User: The target is the enamine deaminase RidA from an unclassified Polaromonas.

Target sequence: MQDLRWPSAAGGRSRVVARDAQVFAVANASDAGLDFAGQLAQTLAMLDAHLAHVGASRASLLSVQIFLTDFQHKPVLDAAWREWIGDDSATWPQRAVIGAQLDGGLLVEMVVTAFR

Starting binder: GKKERERLAKKYKKKLKKELKKYVKEKYGLKVKILDIDAKELEEIPPDRYALVLDARARDKKGDEYMGSAAVDVDAKKNKVEIISALARLLKKR

Predicted starting complex, target first:
Amino acid sequence: MQDLRWPSAAGGRSRVVARDAQVFAVANASDAGLDFAGQLAQTLAMLDAHLAHVGASRASLLSVQIFLTDFQHKPVLDAAWREWIGDDSATWPQRAVIGAQLDGGLLVEMVVTAFR
Amino acid sequence: GKKERERLAKKYKKKLKKELKKYVKEKYGLKVKILDIDAKELEEIPPDRYALVLDARARDKKGDEYMGSAAVDVDAKKNKVEIISALARLLKKR
Repeated sequence: MQDLRWPSAAGGRSRVVARDAQVFAVANASDAGLDFAGQLAQTLAMLDAHLAHVGASRASLLSVQIFLTDFQHKPVLDAAWREWIGDDSATWPQRAVIGAQLDGGLLVEMVVTAFR
Repeated sequence: GKKERERLAKKYKKKLKKELKKYVKEKYGLKVKILDIDAKELEEIPPDRYALVLDARARDKKGDEYMGSAAVDVDAKKNKVEIISALARLLKKR
């Protein structure tokens, strides 16, 4: 049995791990100095890259928790998410948006599971 | 690391710009010039494949500028890049 993963440069954790069909991933912006839209674009690109790294995709998503520092950003989040996740409702994951403080200047972070 | 992702971005710069322009046109119906590419993350999938995340700045015919983030698959054995996805936002007045 061979796990696939993308280790964090910080050590002690992985950005994505897959074992058999189960996938666990996290994504956030690499540049916390960007405005919300910029951080969100980086976060979604990171999520796509993490999923693809282990042979998964957006269509593989089961559960998504989105941590948001300011709910004034939610309209921008919802619009970008709707475009990103697409129109095939059979593939839409469970999703919750949760208010939270995030490290440094991060404005959004996504914690996901997938089944590939 | 950092030096490896910058080296890969430089090596594939023309292919990345070409594929990003194509992706943006096909996905959004928008014709842009890619002005700059900045590699943000890299992970190797041995022996010769890489997952690359980058930011790119672009400008359309009307002069509107965009900043986008893209997930890219690099096949170094075949010298090929594929845009997995890109999401762009409009930059105001720049």

All structures and outcomes here are model predictions, untested by experiment.

Summarise the binding consequence of methionine in place of the binder's Glu44, with tyrosine in place of Asp55.

Expert: Reduced binding is predicted. Glu44 only grazes the target's His53, but Asp55 hydrogen-bonds to the target's Gln42. Losing that bond may matter, though the variant cannot be placed reliably. The starting binder remains the incumbent.

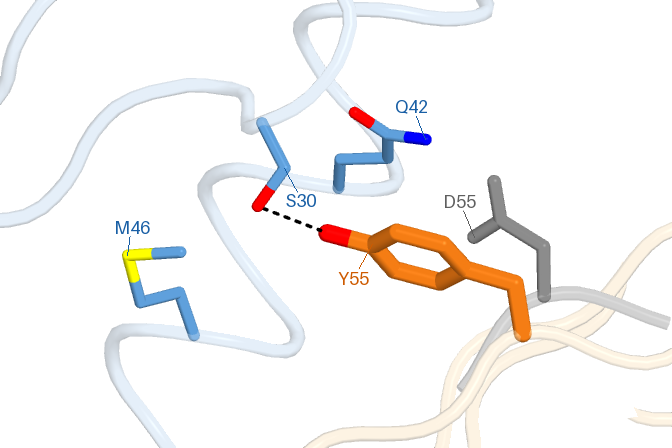
Tyrosine replacing Asp55 near target Ser30, Gln42 and Met46, with the old side chain gray, the new orange and the target blue. Only one of the repeated predictions is pictured each time, with dashes for its possible hydrogen bonds; the text goes by what most predictions agree on, which may be fewer bonds.

User: Do asparagine in place of Lys40, glutamine in place of Glu41 and glutamine in place of Arg89 render the binder less effective?

Expert: Yes, less effective in the model, with an uncertain pose. Lys40 is peripheral, but Glu41 and Arg89 form salt bridges with the target's Arg15 and Asp35, respectively, which neutral glutamine cannot reproduce.

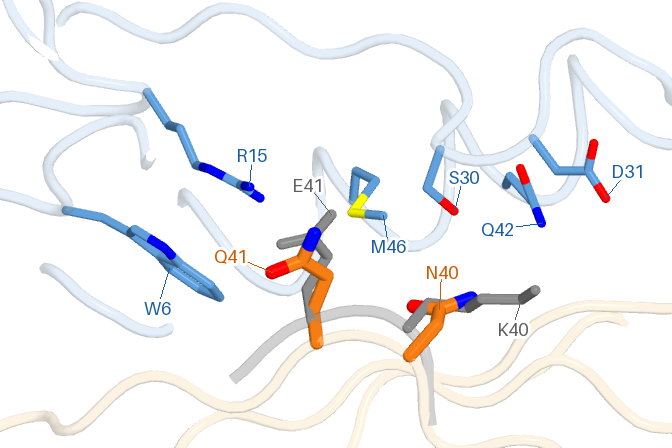
Replacements Asn40 and Gln41, overlaid on the earlier pose, near target Trp6, Arg15, Gln42 and Met46.

User: Does phenylalanine in place of Tyr23 confer improved recognition?

Expert: No, predicted recognition worsens, and no dependable pose emerges. Tyr23, in the binder's first helix, has no steady target contact, so contacts do not explain this.

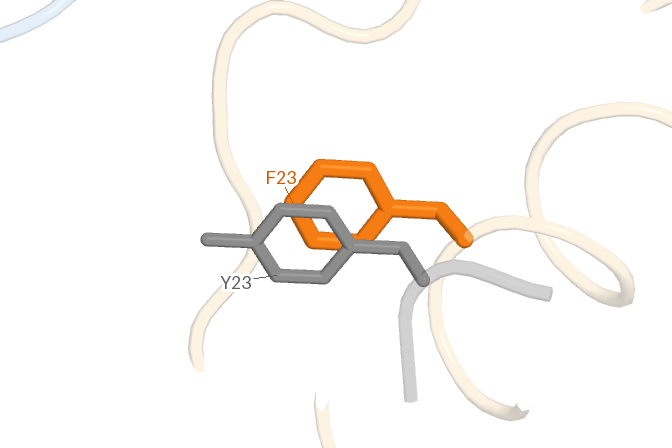
Phenylalanine replacing Tyr23, with no target residue nearby.

User: Is the binder improved by isoleucine in place of Val53?

Expert: It appears not; computed binding worsens. Val53, on the second strand, rests against the target's Met46. An extra carbon may crowd that spot, but the new placement is too uncertain to tell.

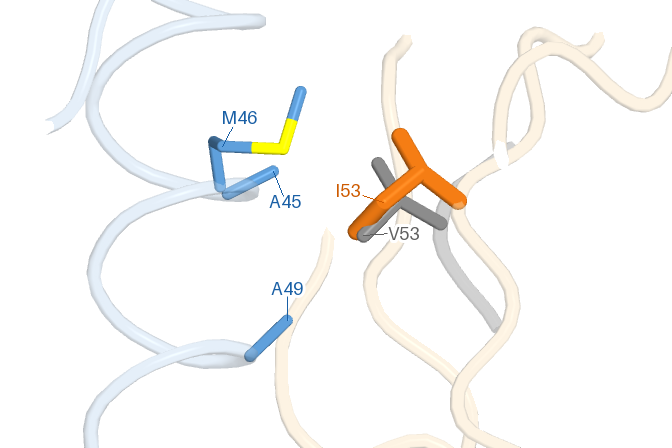
Isoleucine replacing Val53 near target Ala45, Met46 and Ala49.

User: Does methionine in place of Ser69 bring stronger binding than the incumbent's?

Expert: No, predicted binding weakens, leaving no clear pose. Ser69, on the third strand, lies against the target's Ala41 and Gln42 and hydrogen-bonds to the latter's backbone. Methionine lacks the hydroxyl and may be too long.

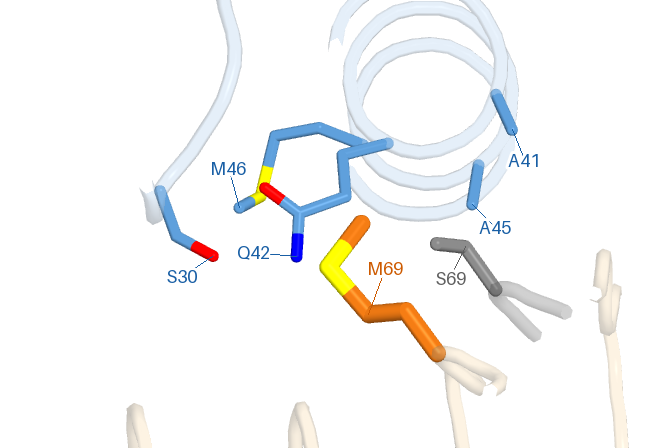
Methionine replacing Ser69 near target Ala41, Gln42, Ala45 and Met46.

User: How would methionine in place of Ala70 and lysine in place of Arg89 change the interaction?

Expert: They would be expected to weaken it, and the pose is unresolved. Ala70 brushes the target's Ala45, while Arg89 covers the target's Ala37 and Gly38 besides its salt bridge. Keeping the positive charge does not suffice in this pair.

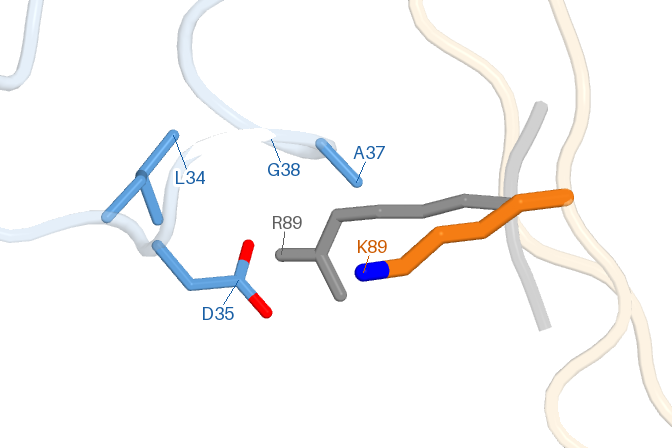
Lysine replacing Arg89 near target Leu34, Asp35, Ala37 and Gly38.

User: Summarise the consequence of isoleucine in place of Leu8 and proline in place of Ala39.

Expert: Enhanced binding is predicted, and this design becomes the incumbent. Neither position steadily touches the target before or after. Proline might stiffen the first strand, but the contacts offer no explanation.

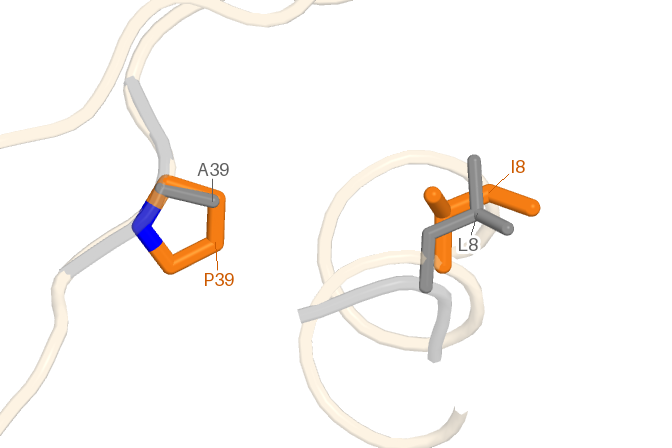
Replacements Ile8 and Pro39, with no target residue nearby.

User: Do methionine in place of Tyr28 and phenylalanine in place of Glu41 make the binder less effective?

Expert: Yes, far less effective in the model, with no trustworthy placement. Tyr28 merely skims the target's Glu83. Glu41 touches the target's Trp6 and Met46 and pairs with its Arg15, so the lost charge is the likelier cause.

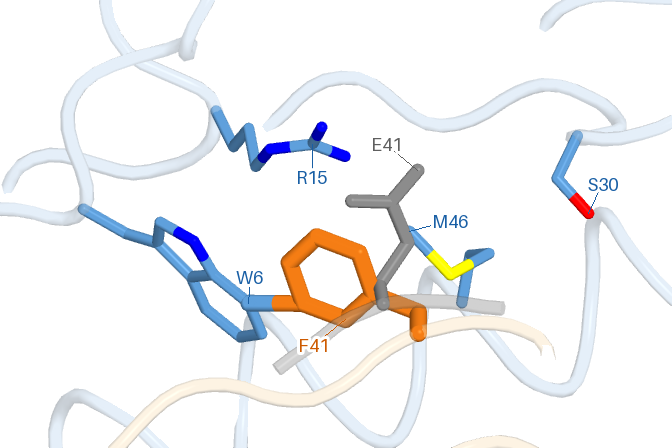
Phenylalanine replacing Glu41 near target Trp6, Arg15, Ser30 and Met46.

User: Do glutamate in place of Leu42 and alanine in place of Arg89 improve recognition?

Expert: No, predicted recognition worsens greatly, and the pose is uncertain. Leu42 grazes the target's Trp6, and Arg89 lies over the target's Ala37 and Gly38, though now without its salt bridge. Either the added negative charge or alanine's shorter reach could be responsible.

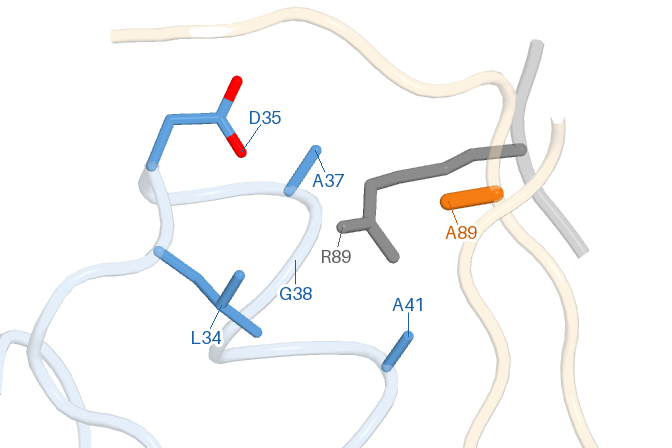
Alanine replacing Arg89 near target Asp35, Ala37, Gly38 and Ala41.

User: Is the binder improved by isoleucine in place of Ala51?

Expert: It appears so, by a large predicted margin, making this the incumbent. On the second strand, alanine reaches only the target's Trp6, whereas isoleucine also meets its Ala49 and His53. The larger hydrophobic side chain probably fills spare room between them, outweighing the binder's lost packing of Ser85 against the target's Asp48.

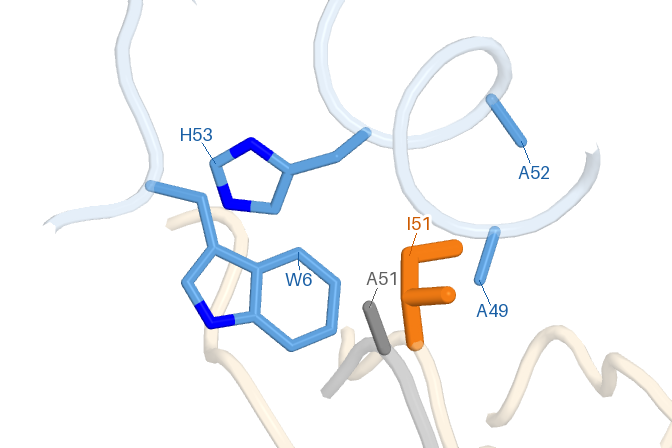
Isoleucine replacing Ala51 near target Trp6, Ala49, Ala52 and His53.

User: Does methionine in place of Leu42 bring stronger binding than the incumbent's?

Expert: Yes, stronger binding is predicted, and the replacement is kept. Both side chains only brush the target's Trp6, so the contacts leave the gain unexplained.

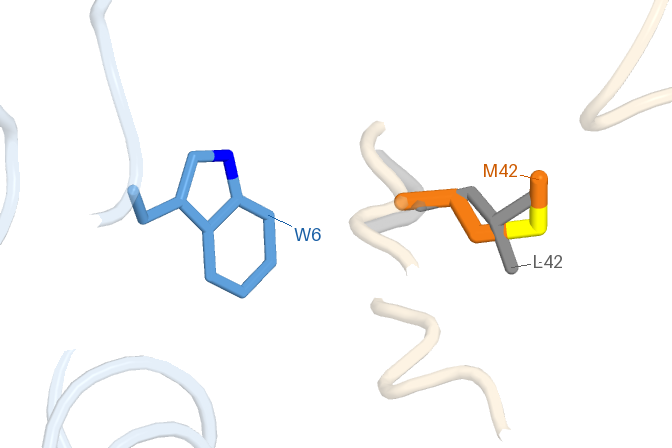
Methionine replacing Leu42 near target Trp6.

User: How would asparagine in place of Ser85 change the interaction?

Expert: It likely wouldn't change it. Both residues hydrogen-bond from the fourth strand to the target's Asp48. Asparagine also presses against it, and the binder's Leu87 gains contact with the target's Ala45, without predicted benefit. Serine stays.

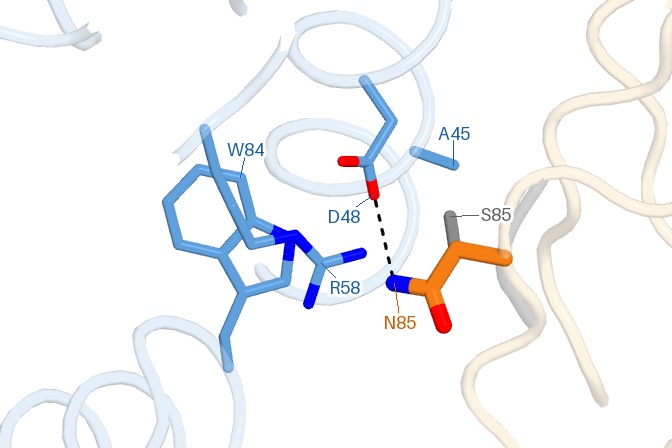
Asparagine replacing Ser85 near target Ala45, Asp48, Arg58 and Trp84.

User: Summarise the consequence of aspartate in place of Glu43.

Expert: Predicted binding is essentially unaltered. Both acids lie against the target's Trp6 and His53. Aspartate adds a hydrogen bond to His53, perhaps worth little where water can compete. Glutamate stays.

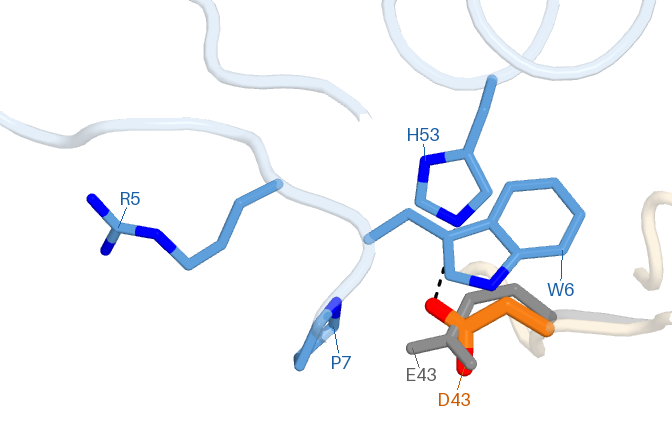
Aspartate replacing Glu43 near target Arg5, Trp6, Pro7 and His53.

User: Do leucine in place of Lys15, leucine in place of Lys40 and alanine in place of Gly68 render the binder less effective?

Expert: No, more effective in the model, and all three carry forward. Leu40 settles against the target's Ser30 and Gln42, which lysine hardly reaches, and the binder's Val53 gains contact with the target's Ala45. Positions 15 and 68 make no steady target contact either way. Closer packing may help, but no replacement can be credited alone.

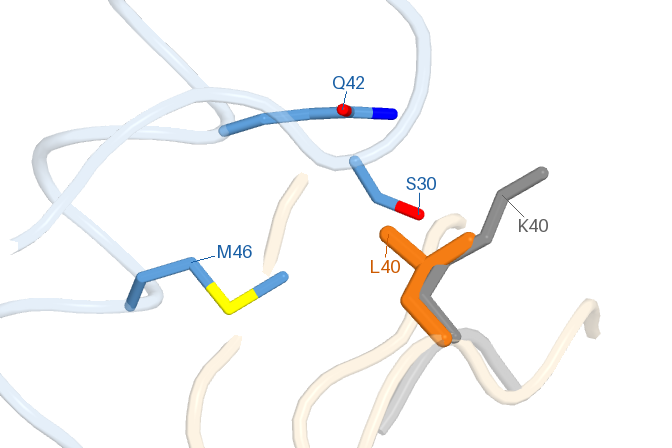
Leucine replacing Lys40 near target Ser30, Gln42 and Met46.

User: Does alanine in place of Lys27 confer improved recognition?

Expert: No; predicted recognition is about the same. Lys27, on the first helix, only skims the target's Glu83, and losing that touch seems to cost little. The incumbent stands.

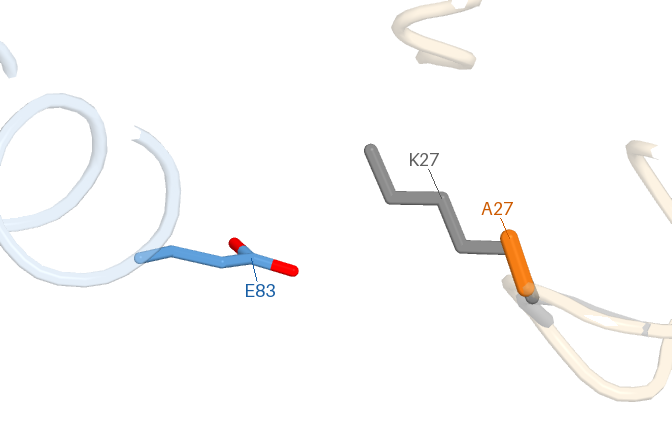
Alanine replacing Lys27 near target Glu83.

User: Is the binder improved by aspartate in place of Glu44, glutamine in place of Asp55 and phenylalanine in place of Ala70?

Expert: It appears not; computed binding worsens. Position 44 keeps its backbone hydrogen bond to the target's His53, and Phe70, like alanine, just brushes the target's Ala45. Gln55 retains the hydrogen bond to the target's Gln42 but loses the packing. The binder's Ala71 leaves the target's Asp48, while its Ser85 and Ile84 gain contact with target Asp48 and Ala52, respectively. This may reflect a poorer overall fit.

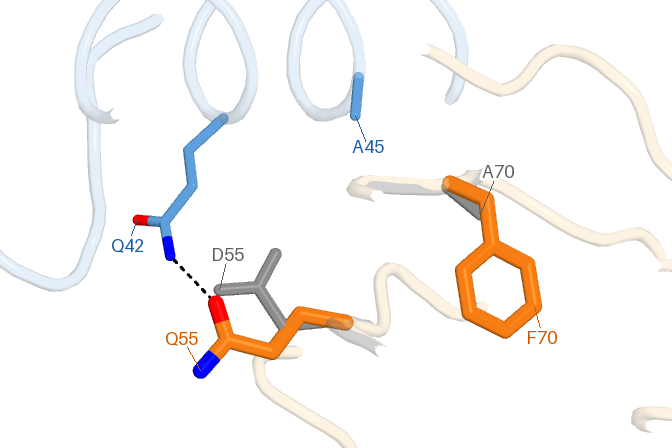
Replacements Gln55 and Phe70 near target Gln42 and Ala45.

User: Which design is best overall, and what does this target want?

Expert: The incumbent, carrying Ile8, Leu15, Pro39, Leu40, Met42, Ile51 and Ala68, has a confidently modelled interface and is predicted to bind far better than the start.

Final binder: GKKERERIAKKYKKLLKKELKKYVKEKYGLKVKILDIDPLEMEEIPPDRYILVLDARARDKKGDEYMASAAVDVDAKKNKVEIISALARLLKKR

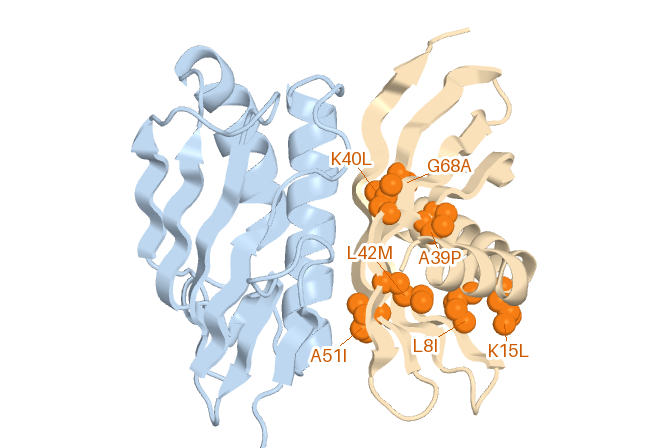
The final complex, with the target pale blue, the binder pale orange and side chains differing from the start as orange spheres.

The predictions favor a sheet laid across the target's helix from Ala37 to His53. The clearest gain is hydrophobic bulk at binder position 51, against target Trp6, Ala49 and His53. Leu40, Ile45 and Leu87 extend the binder's packing, while its Val53, Ser69 and Ala71 provide a low surface against the helix.

Among polar contacts, the favored binder has Glu41 paired with target Arg15, Asp55 bonded to target Gln42, and Arg89 over target Ala37 and Gly38. It accepts either acid at 43, and serine or asparagine at 85, facing target Asp48.

The predictions argue against isoleucine at binder position 53 and methionine at 69, at least in the starting design. They also suggest caution about replacing Glu41, Asp55 or Arg89 or enlarging Ala70, although those positions change only alongside others.